Target, a KTSC domain-containing protein: MSADFNRTLCARTIGTKTDMQPYRNLSGKSGVAAFEIGDDFVKVLFRDNPRVYVYSTPPIAIAKIEQMKGLALVGRGLATFISRNSDVRAGFS

Starting minibinder, 65 residues: SNPEDVNPDEFPIDLLIAFFGDIDTEEDARFFMVVVKKVLKKQGGKDKKLRKILKDVIKEFGLPQ

Predicted structure:
């Protein structure tokens, strides 16, 4: 396999930390820096800390994960949603 | 849900800092204040950044304390 083929394949078939995209941060004040959306999860990177927080179904309800995807893509309210919803907040890894 | 019932272990410092940046309403500020007080109480009040953030939100929103 050539290096070019491996780079392309890895980007498509195997999720990596490089798949995180910048949070738009429409308020300009959120401490969320980046996120990654997968079929059953949202990964969140907070400002000033390299730790990646994973919120997944299970144990989080599917509907809550879908709401997180929407907030992440819009770029507003994600940290508030996590903080105000105990079933999301408790489910990170 | 009711902030008096929250488990402080569910709030890593990173989430609290991110939430502080999101606060736009007095309702969220009061929720935040209660949560941070519980987190500080559990750790014996030692986190200087959290203490400053608590003072800032109380001042900004005119909260009691």
């Amino acid at each position: 396999m050539s290096a070019d083929f491996n780079r392309t394949l890895c980007a498509r078939t195997i999720g990596t930390k490089t798949d995180m995209q910048p949070y738009r941060n429409l308020s300009g004040k959120s401490g969320v820096a980046a996120f990654e959306i997968g079929d059953d999860f949202v990964k969140v990177l907070f400002r000033d800390n390299p730790r990646v927080y994973v919120y997944s179904t299970p144990p989080i309800a599917i509907a809550k994960i879908e709401q997180m995807k929407g907030l992440a893509l819009v770029g507003r309210g994600l940290a508030t949603f996590i903080s105000r919803n105990s079933d999301v907040r408790a489910g990170f890894s | 849900s009711n902030p008096e019932d929250v488990n402080p272990d569910e709030f890593p410092i990173d989430l609290l800092i991110a939430f502080f940046g999101d606060i736009d309403t007095e309702e969220d500020a009061r929720f935040f204040m209660v949560v941070v007080k519980k987190v500080l109480k559990k750790q014996g009040g030692k986190d200087k950044k959290l203490r400053k953030i608590l003072k800032d939100v109380i001042k900004e929103f005119g909260l009691p304390q």

The site combines a helical stretch of the target, including Thr80, Ser83, Arg84 and Arg89, with the strand residues Phe46 and Tyr53 and nearby loops. The binder meets it with an early loop and helices 1 and 2. However plausible they look, all structures and binding effects here are computed, not measured.

## Variant 1: F31R

The binder's Phe31, in helix 2, rests against the target's Arg84. Would F31R be expected to raise or lower binding?

Lower it sharply, most likely. No reliable bound structure emerges, perhaps because the new arginine repels Arg84.

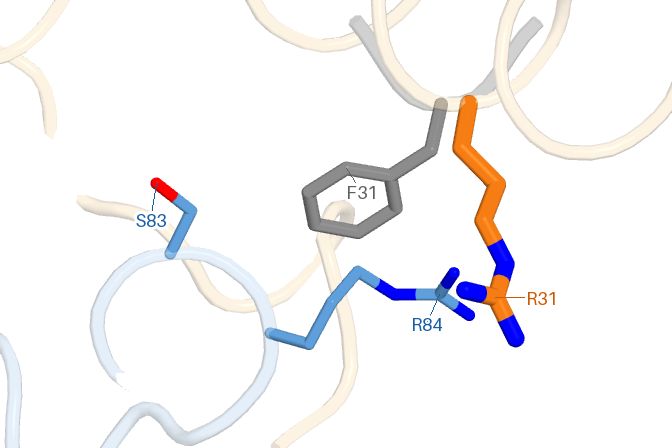
F31R laid onto the earlier design's pose near Ser83 and Arg84, with the old side chain gray, the new one orange and target residues blue. Dashes in these pictures mark polar contacts in a single prediction; the text goes by what most predictions agree on, which may be fewer bonds.

## Variant 2: G21A

Gly21, in binder helix 1, grazes the target's Ser27, Lys29 and Ser30. Would G21A count as affinity-maturing?

No, predicted affinity stays about flat, so glycine remains. Alanine only brushes the target's Lys29, Ser30 and Gly31, probably burying too little to matter.

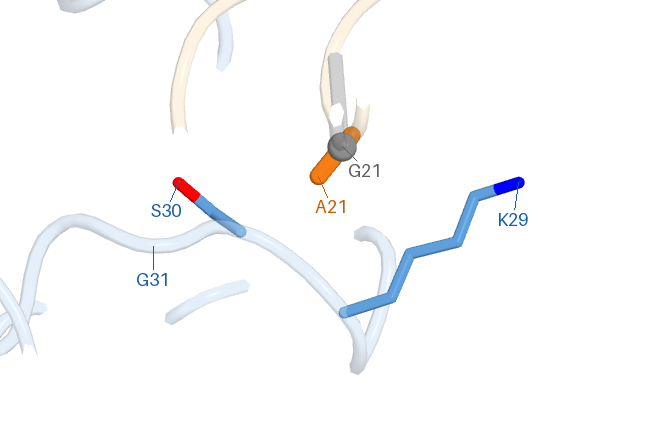
G21A beside the target's Lys29, Ser30 and Gly31.

## Variant 3: L15H

Leu15, in binder helix 1, nestles against the target's Phe46, Ile82 and Arg89. Should L15H go into an affinity-maturation round?

No; it is predicted to undermine binding badly. Histidine adds contacts with the target's Tyr53 and Phe92 and hydrogen bonds to Tyr55 and Ser83, but the binder's Glu10 loses its salt bridge to Arg89. Burying a polar ring among largely hydrophobic neighbors may cost more than the new contacts repay.

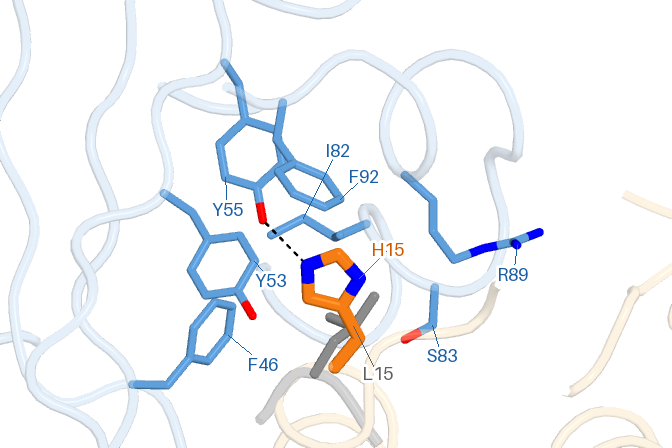
L15H among target residues including Phe46, Tyr55, Ile82 and Arg89.

## Variant 4: F31L

Does F31L, replacing the binder's ring against the target's Arg84, make a better binder?

No, a far worse one, by prediction. Leucine still touches Arg84, so lost contact is not the explanation. The arginine's flat, charged end may prefer an aromatic face.

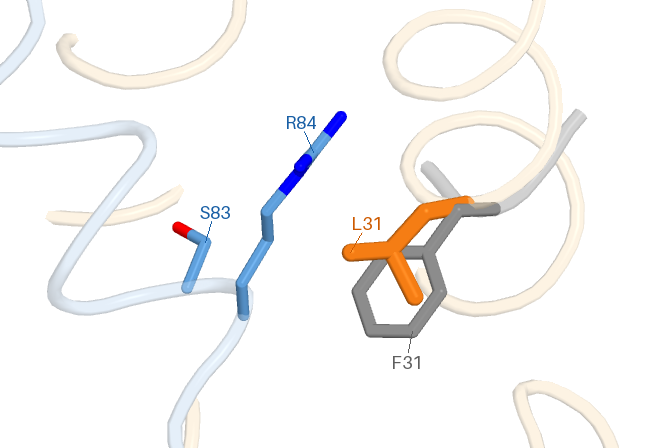
F31L near the target's Ser83 and Arg84.

## Variant 5: L15I

Would L15I, at the binder leucine touching the target's Phe46, Ile82 and Arg89, be expected to strengthen or weaken binding?

Weaken it greatly, most likely. The complex cannot be modelled with confidence. Isoleucine is equally hydrophobic but branches nearer the backbone, which suggests that shape matters here too.

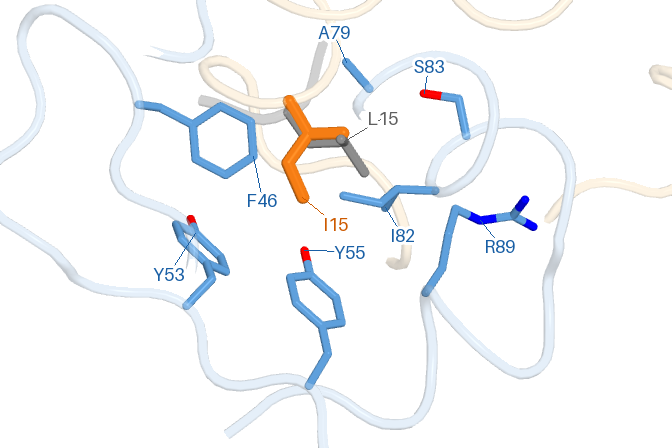
L15I among target residues including Phe46, Ala79, Ile82 and Arg89.

## Variant 6: I23Y

The binder's loop residue Ile23 has no consistent contact with the target. Would I23Y mature affinity?

No, it severely erodes predicted affinity and leaves the binder's placement uncertain. Interface contacts do not explain this; the bulky ring might disturb the binder's own fold.

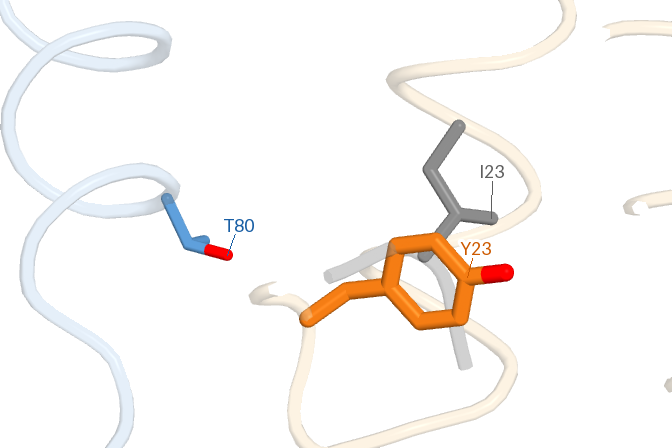
I23Y with the target's Thr80.

## Variant 7: F11E

Phe11, in the binder's early loop, lies against the target's Ser83 and Arg89. Does F11E belong in a maturation round?

No; modelled binding suffers heavily, and no dependable arrangement is found. A negative charge might seem to suit Arg89, but it apparently cannot replace the ring's broad packing surface.

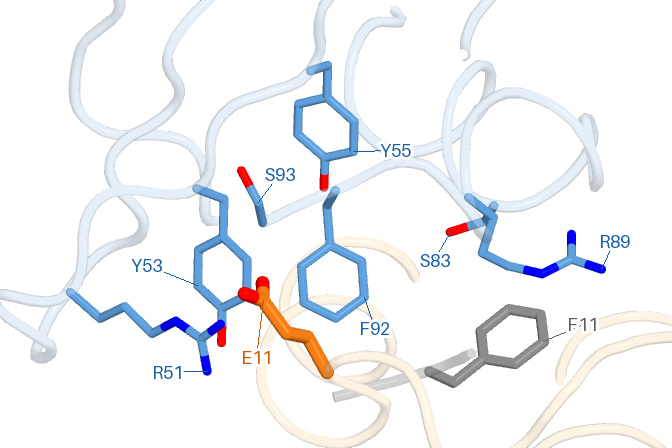
F11E laid onto the earlier design's pose, near target residues including Ser83, Arg89 and Phe92.

## Variant 8: P12I

The binder's loop residue Pro12 sits against the target's Tyr53 and Phe92. Does P12I improve the binder?

No, it is predicted to be much worse, with no convincing docked structure. Proline probably both fits these aromatic rings and stiffens the loop.

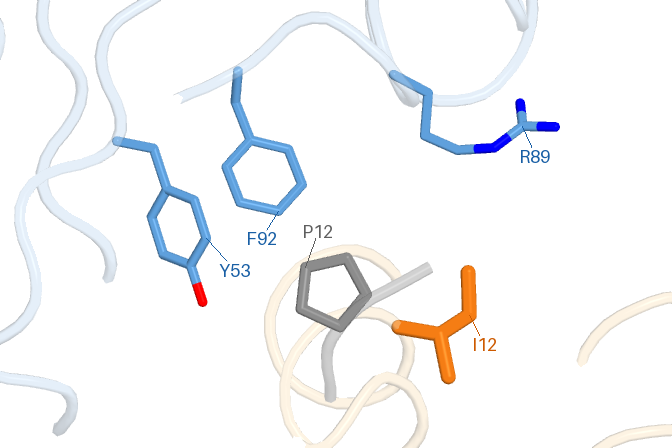
P12I beside the target's Tyr53, Arg89 and Phe92.

## Variant 9: F19L

Phe19, in binder helix 1, covers the target's Thr80 and Ser83. Would F19L be expected to raise or lower binding?

Lower it steeply, in all likelihood. The binding mode becomes uncertain, perhaps because leucine covers too little of the target's helix.

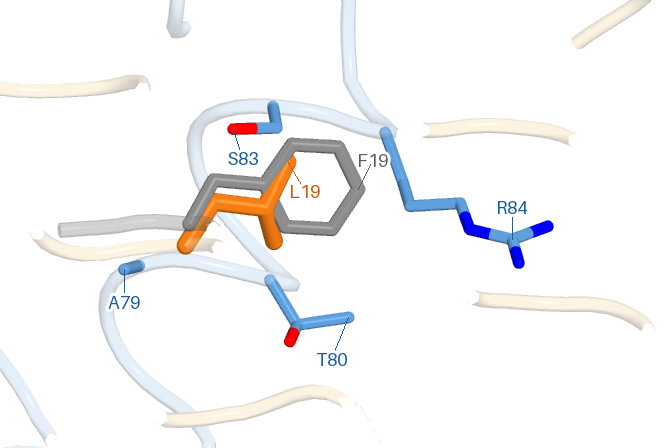
F19L facing the target's Ala79, Thr80, Ser83 and Arg84.

## Variant 10: E10D

The binder's loop residue Glu10 touches the target's Ala90 and forms a salt bridge with Arg89. Is E10D an affinity-maturing edit?

No, computed affinity hardly moves, and glutamate stays. The shorter aspartate only skims Arg89, so the salt bridge appears dispensable, at least while the negative charge remains.

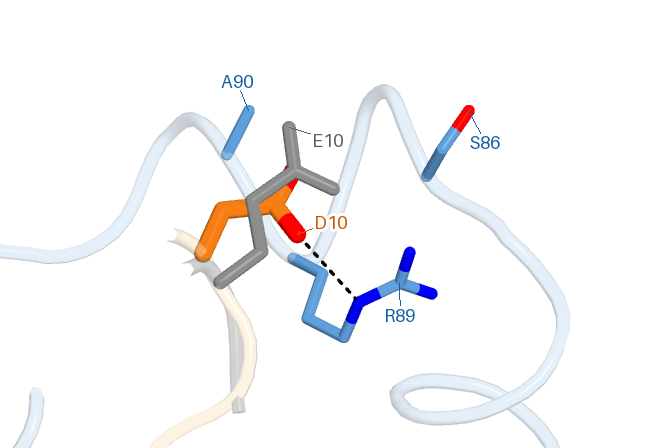
E10D near the target's Ser86, Arg89 and Ala90.

## Variant 11: F11D

Should F11D, replacing the binder's ring against the target's Ser83 and Arg89, go forward?

No; predicted binding falls drastically, with no trustworthy model of the complex. As with glutamate, an acid seems a poor substitute for hydrophobic packing.

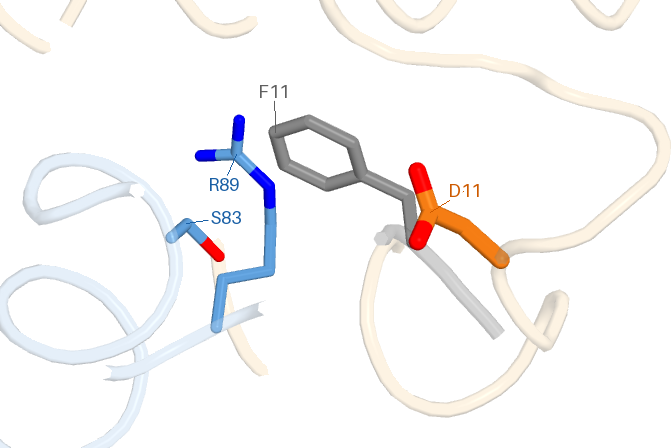
F11D beside the target's Ser83 and Arg89.

## Variant 12: F19W

Does F19W, where the binder's Phe19 meets the target's Thr80 and Ser83, make a better binder?

Yes, according to the prediction, and this variant becomes the working design. Tryptophan keeps both contacts and reaches Arg84, although the binder's Glu27 loses its salt bridge to that arginine. Together with the leucine result, this suggests that the surface rewards a broad ring.

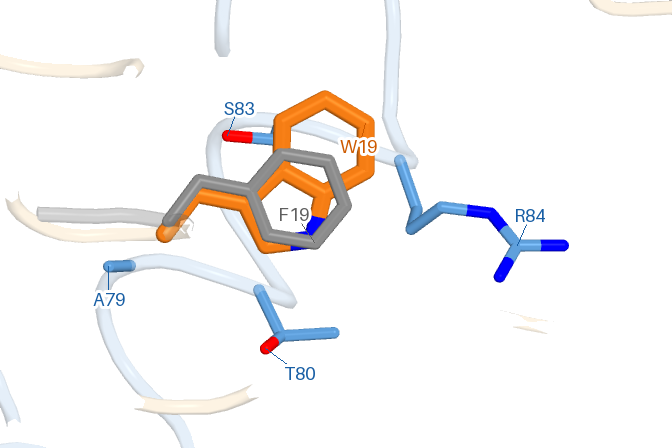
F19W facing the target's Ala79, Thr80, Ser83 and Arg84.

## Variant 13: D14N

Asp14, in binder helix 1, touches the target's Phe46 and hydrogen-bonds to Asn49 and Tyr53. Would D14N be expected to help or hurt binding?

Hurt it greatly, most likely. Asparagine keeps Phe46 and Asn49 but loses Tyr53. The tyrosine's hydroxyl probably favors a charged carboxylate, a stronger hydrogen-bond acceptor than an amide.

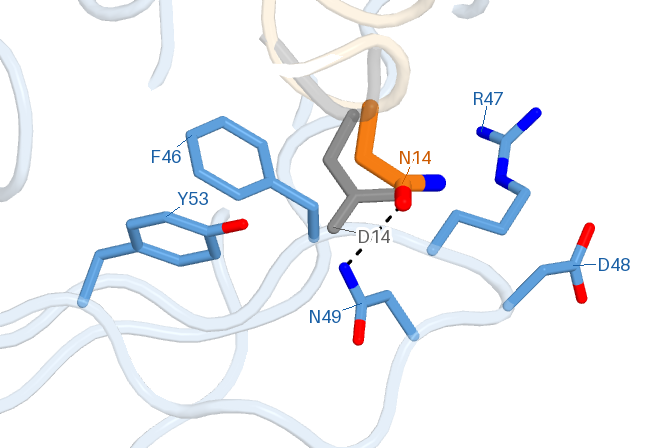
D14N among target residues including Phe46, Asn49 and Tyr53.

## Variant 14: F31Q

In the working design, Phe31 still leans on the target's Arg84. Would F31Q count as affinity-maturing?

No, it erodes predicted affinity. Glutamine scarcely reaches Arg84, and the binder's Trp19 loses that contact too. The ring at position 31 may help hold the arginine in place.

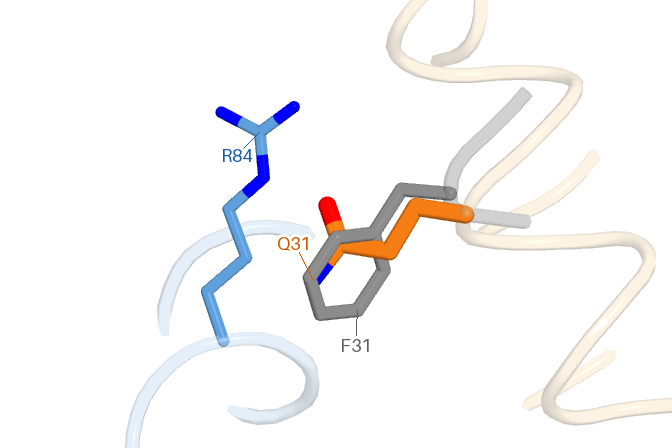
F31Q beside the target's Arg84.

## Variant 15: D28N

Asp28, in binder helix 2, forms a salt bridge with the target's Arg84. Should D28N enter a maturation round?

No; it is predicted to weaken binding. The salt bridge becomes a plain hydrogen bond. New hydrogen bonds from the binder's Ala18 and Trp19 to the target's Gly31 and Thr80, respectively, apparently do not make up for the lost charge pairing.

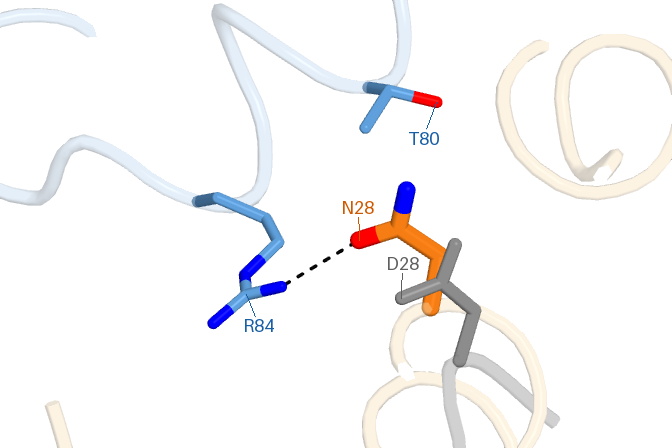
D28N near the target's Thr80 and Arg84.

## Variant 16: E10R

Does E10R, at the binder glutamate paired with the target's Arg89, give a better binder?

No, a far worse one in the modelling, which finds no secure placement. Since aspartate is tolerated without the salt bridge, repulsion from Arg89 is a likelier cause than loss of the bridge alone.

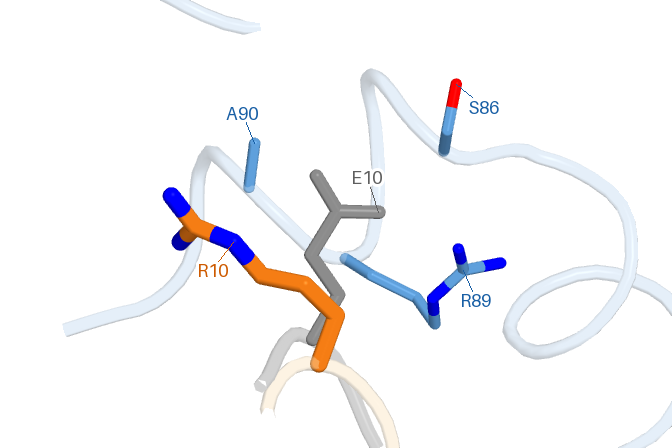
E10R near the target's Ser86, Arg89 and Ala90.

## Variant 17: F31Y

Would F31Y, adding a hydroxyl to the binder's ring against the target's Arg84, be expected to raise or lower binding?

Raise it, most likely, and the edit joins F19W in the working design. Tyrosine packs against Arg84 as before, so the contacts do not explain the gain. Its ring may interact more favorably with the positive charge, consistent with the poorer showing of arginine, leucine and glutamine.

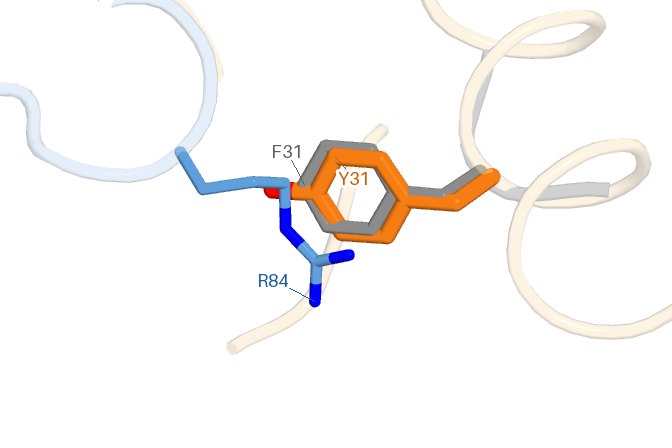
F31Y beside the target's Arg84.

## Variant 18: D22E

Asp22, in binder helix 1, hydrogen-bonds to the side chain and backbone of the target's Thr80. Would D22E mature affinity?

Yes, predicted affinity improves, and the edit is kept. Glutamate retains those bonds, adds others to Ser30 and the backbone of Ala79, and packs against Gly77. The binder's Leu15 also gains contact with Ala79. The extra length probably lets the carboxylate reach backbone NH groups at the start of the target's helix.

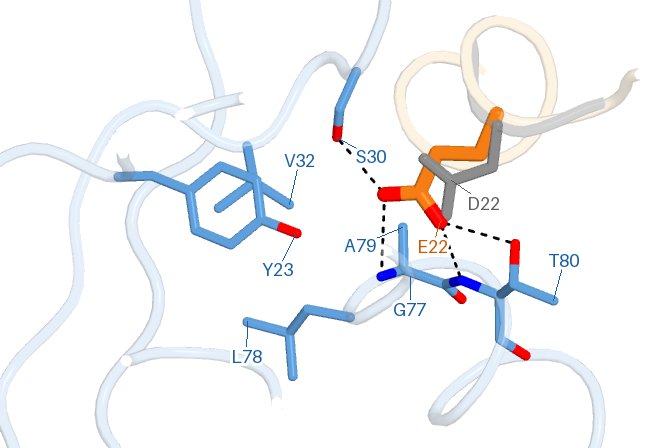
D22E among target residues including Ser30, Gly77, Ala79 and Thr80.

## What the target wants

The best design carries F19W, D22E and F31Y. Its interface is modelled confidently, and it is predicted to bind far better than the starting design.

Final sequence: SNPEDVNPDEFPIDLLIAWFGEIDTEEDARYFMVVVKKVLKKQGGKDKKLRKILKDVIKEFGLPQ

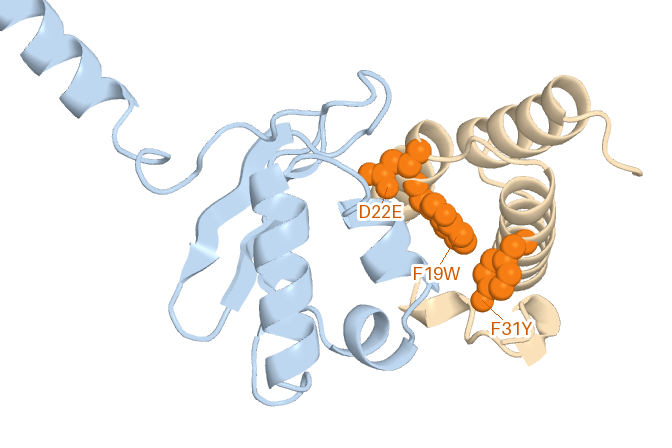
The final complex, with the target pale blue, the binder pale orange and side chains that differ from the start as orange spheres.

The predictions favor closely fitted nonpolar packing by the binder's Phe11 against Ser83 and Arg89, Pro12 against Tyr53 and Phe92, and Leu15 against Phe46 and Ile82. They also favor aromatic rings around the target's Arg84, with tryptophan best among those tried at binder position 19 and tyrosine at 31.

Acids supply the favored polar contacts: the binder's Asp14 for Asn49 and Tyr53, Glu22 for Ser30, Ala79 and Thr80, and Asp28 for Arg84. Position 10 accepts either acid, and position 21 glycine or alanine.

The predictions argue against arginine at binder positions 10 and 31, amides at 14 and 28, and nonaromatic side chains at 11, 19 and 31. They also disfavor isoleucine at 12 or 15, histidine at 15, and tyrosine at 23, even though Ile23 makes no steady contact with the target.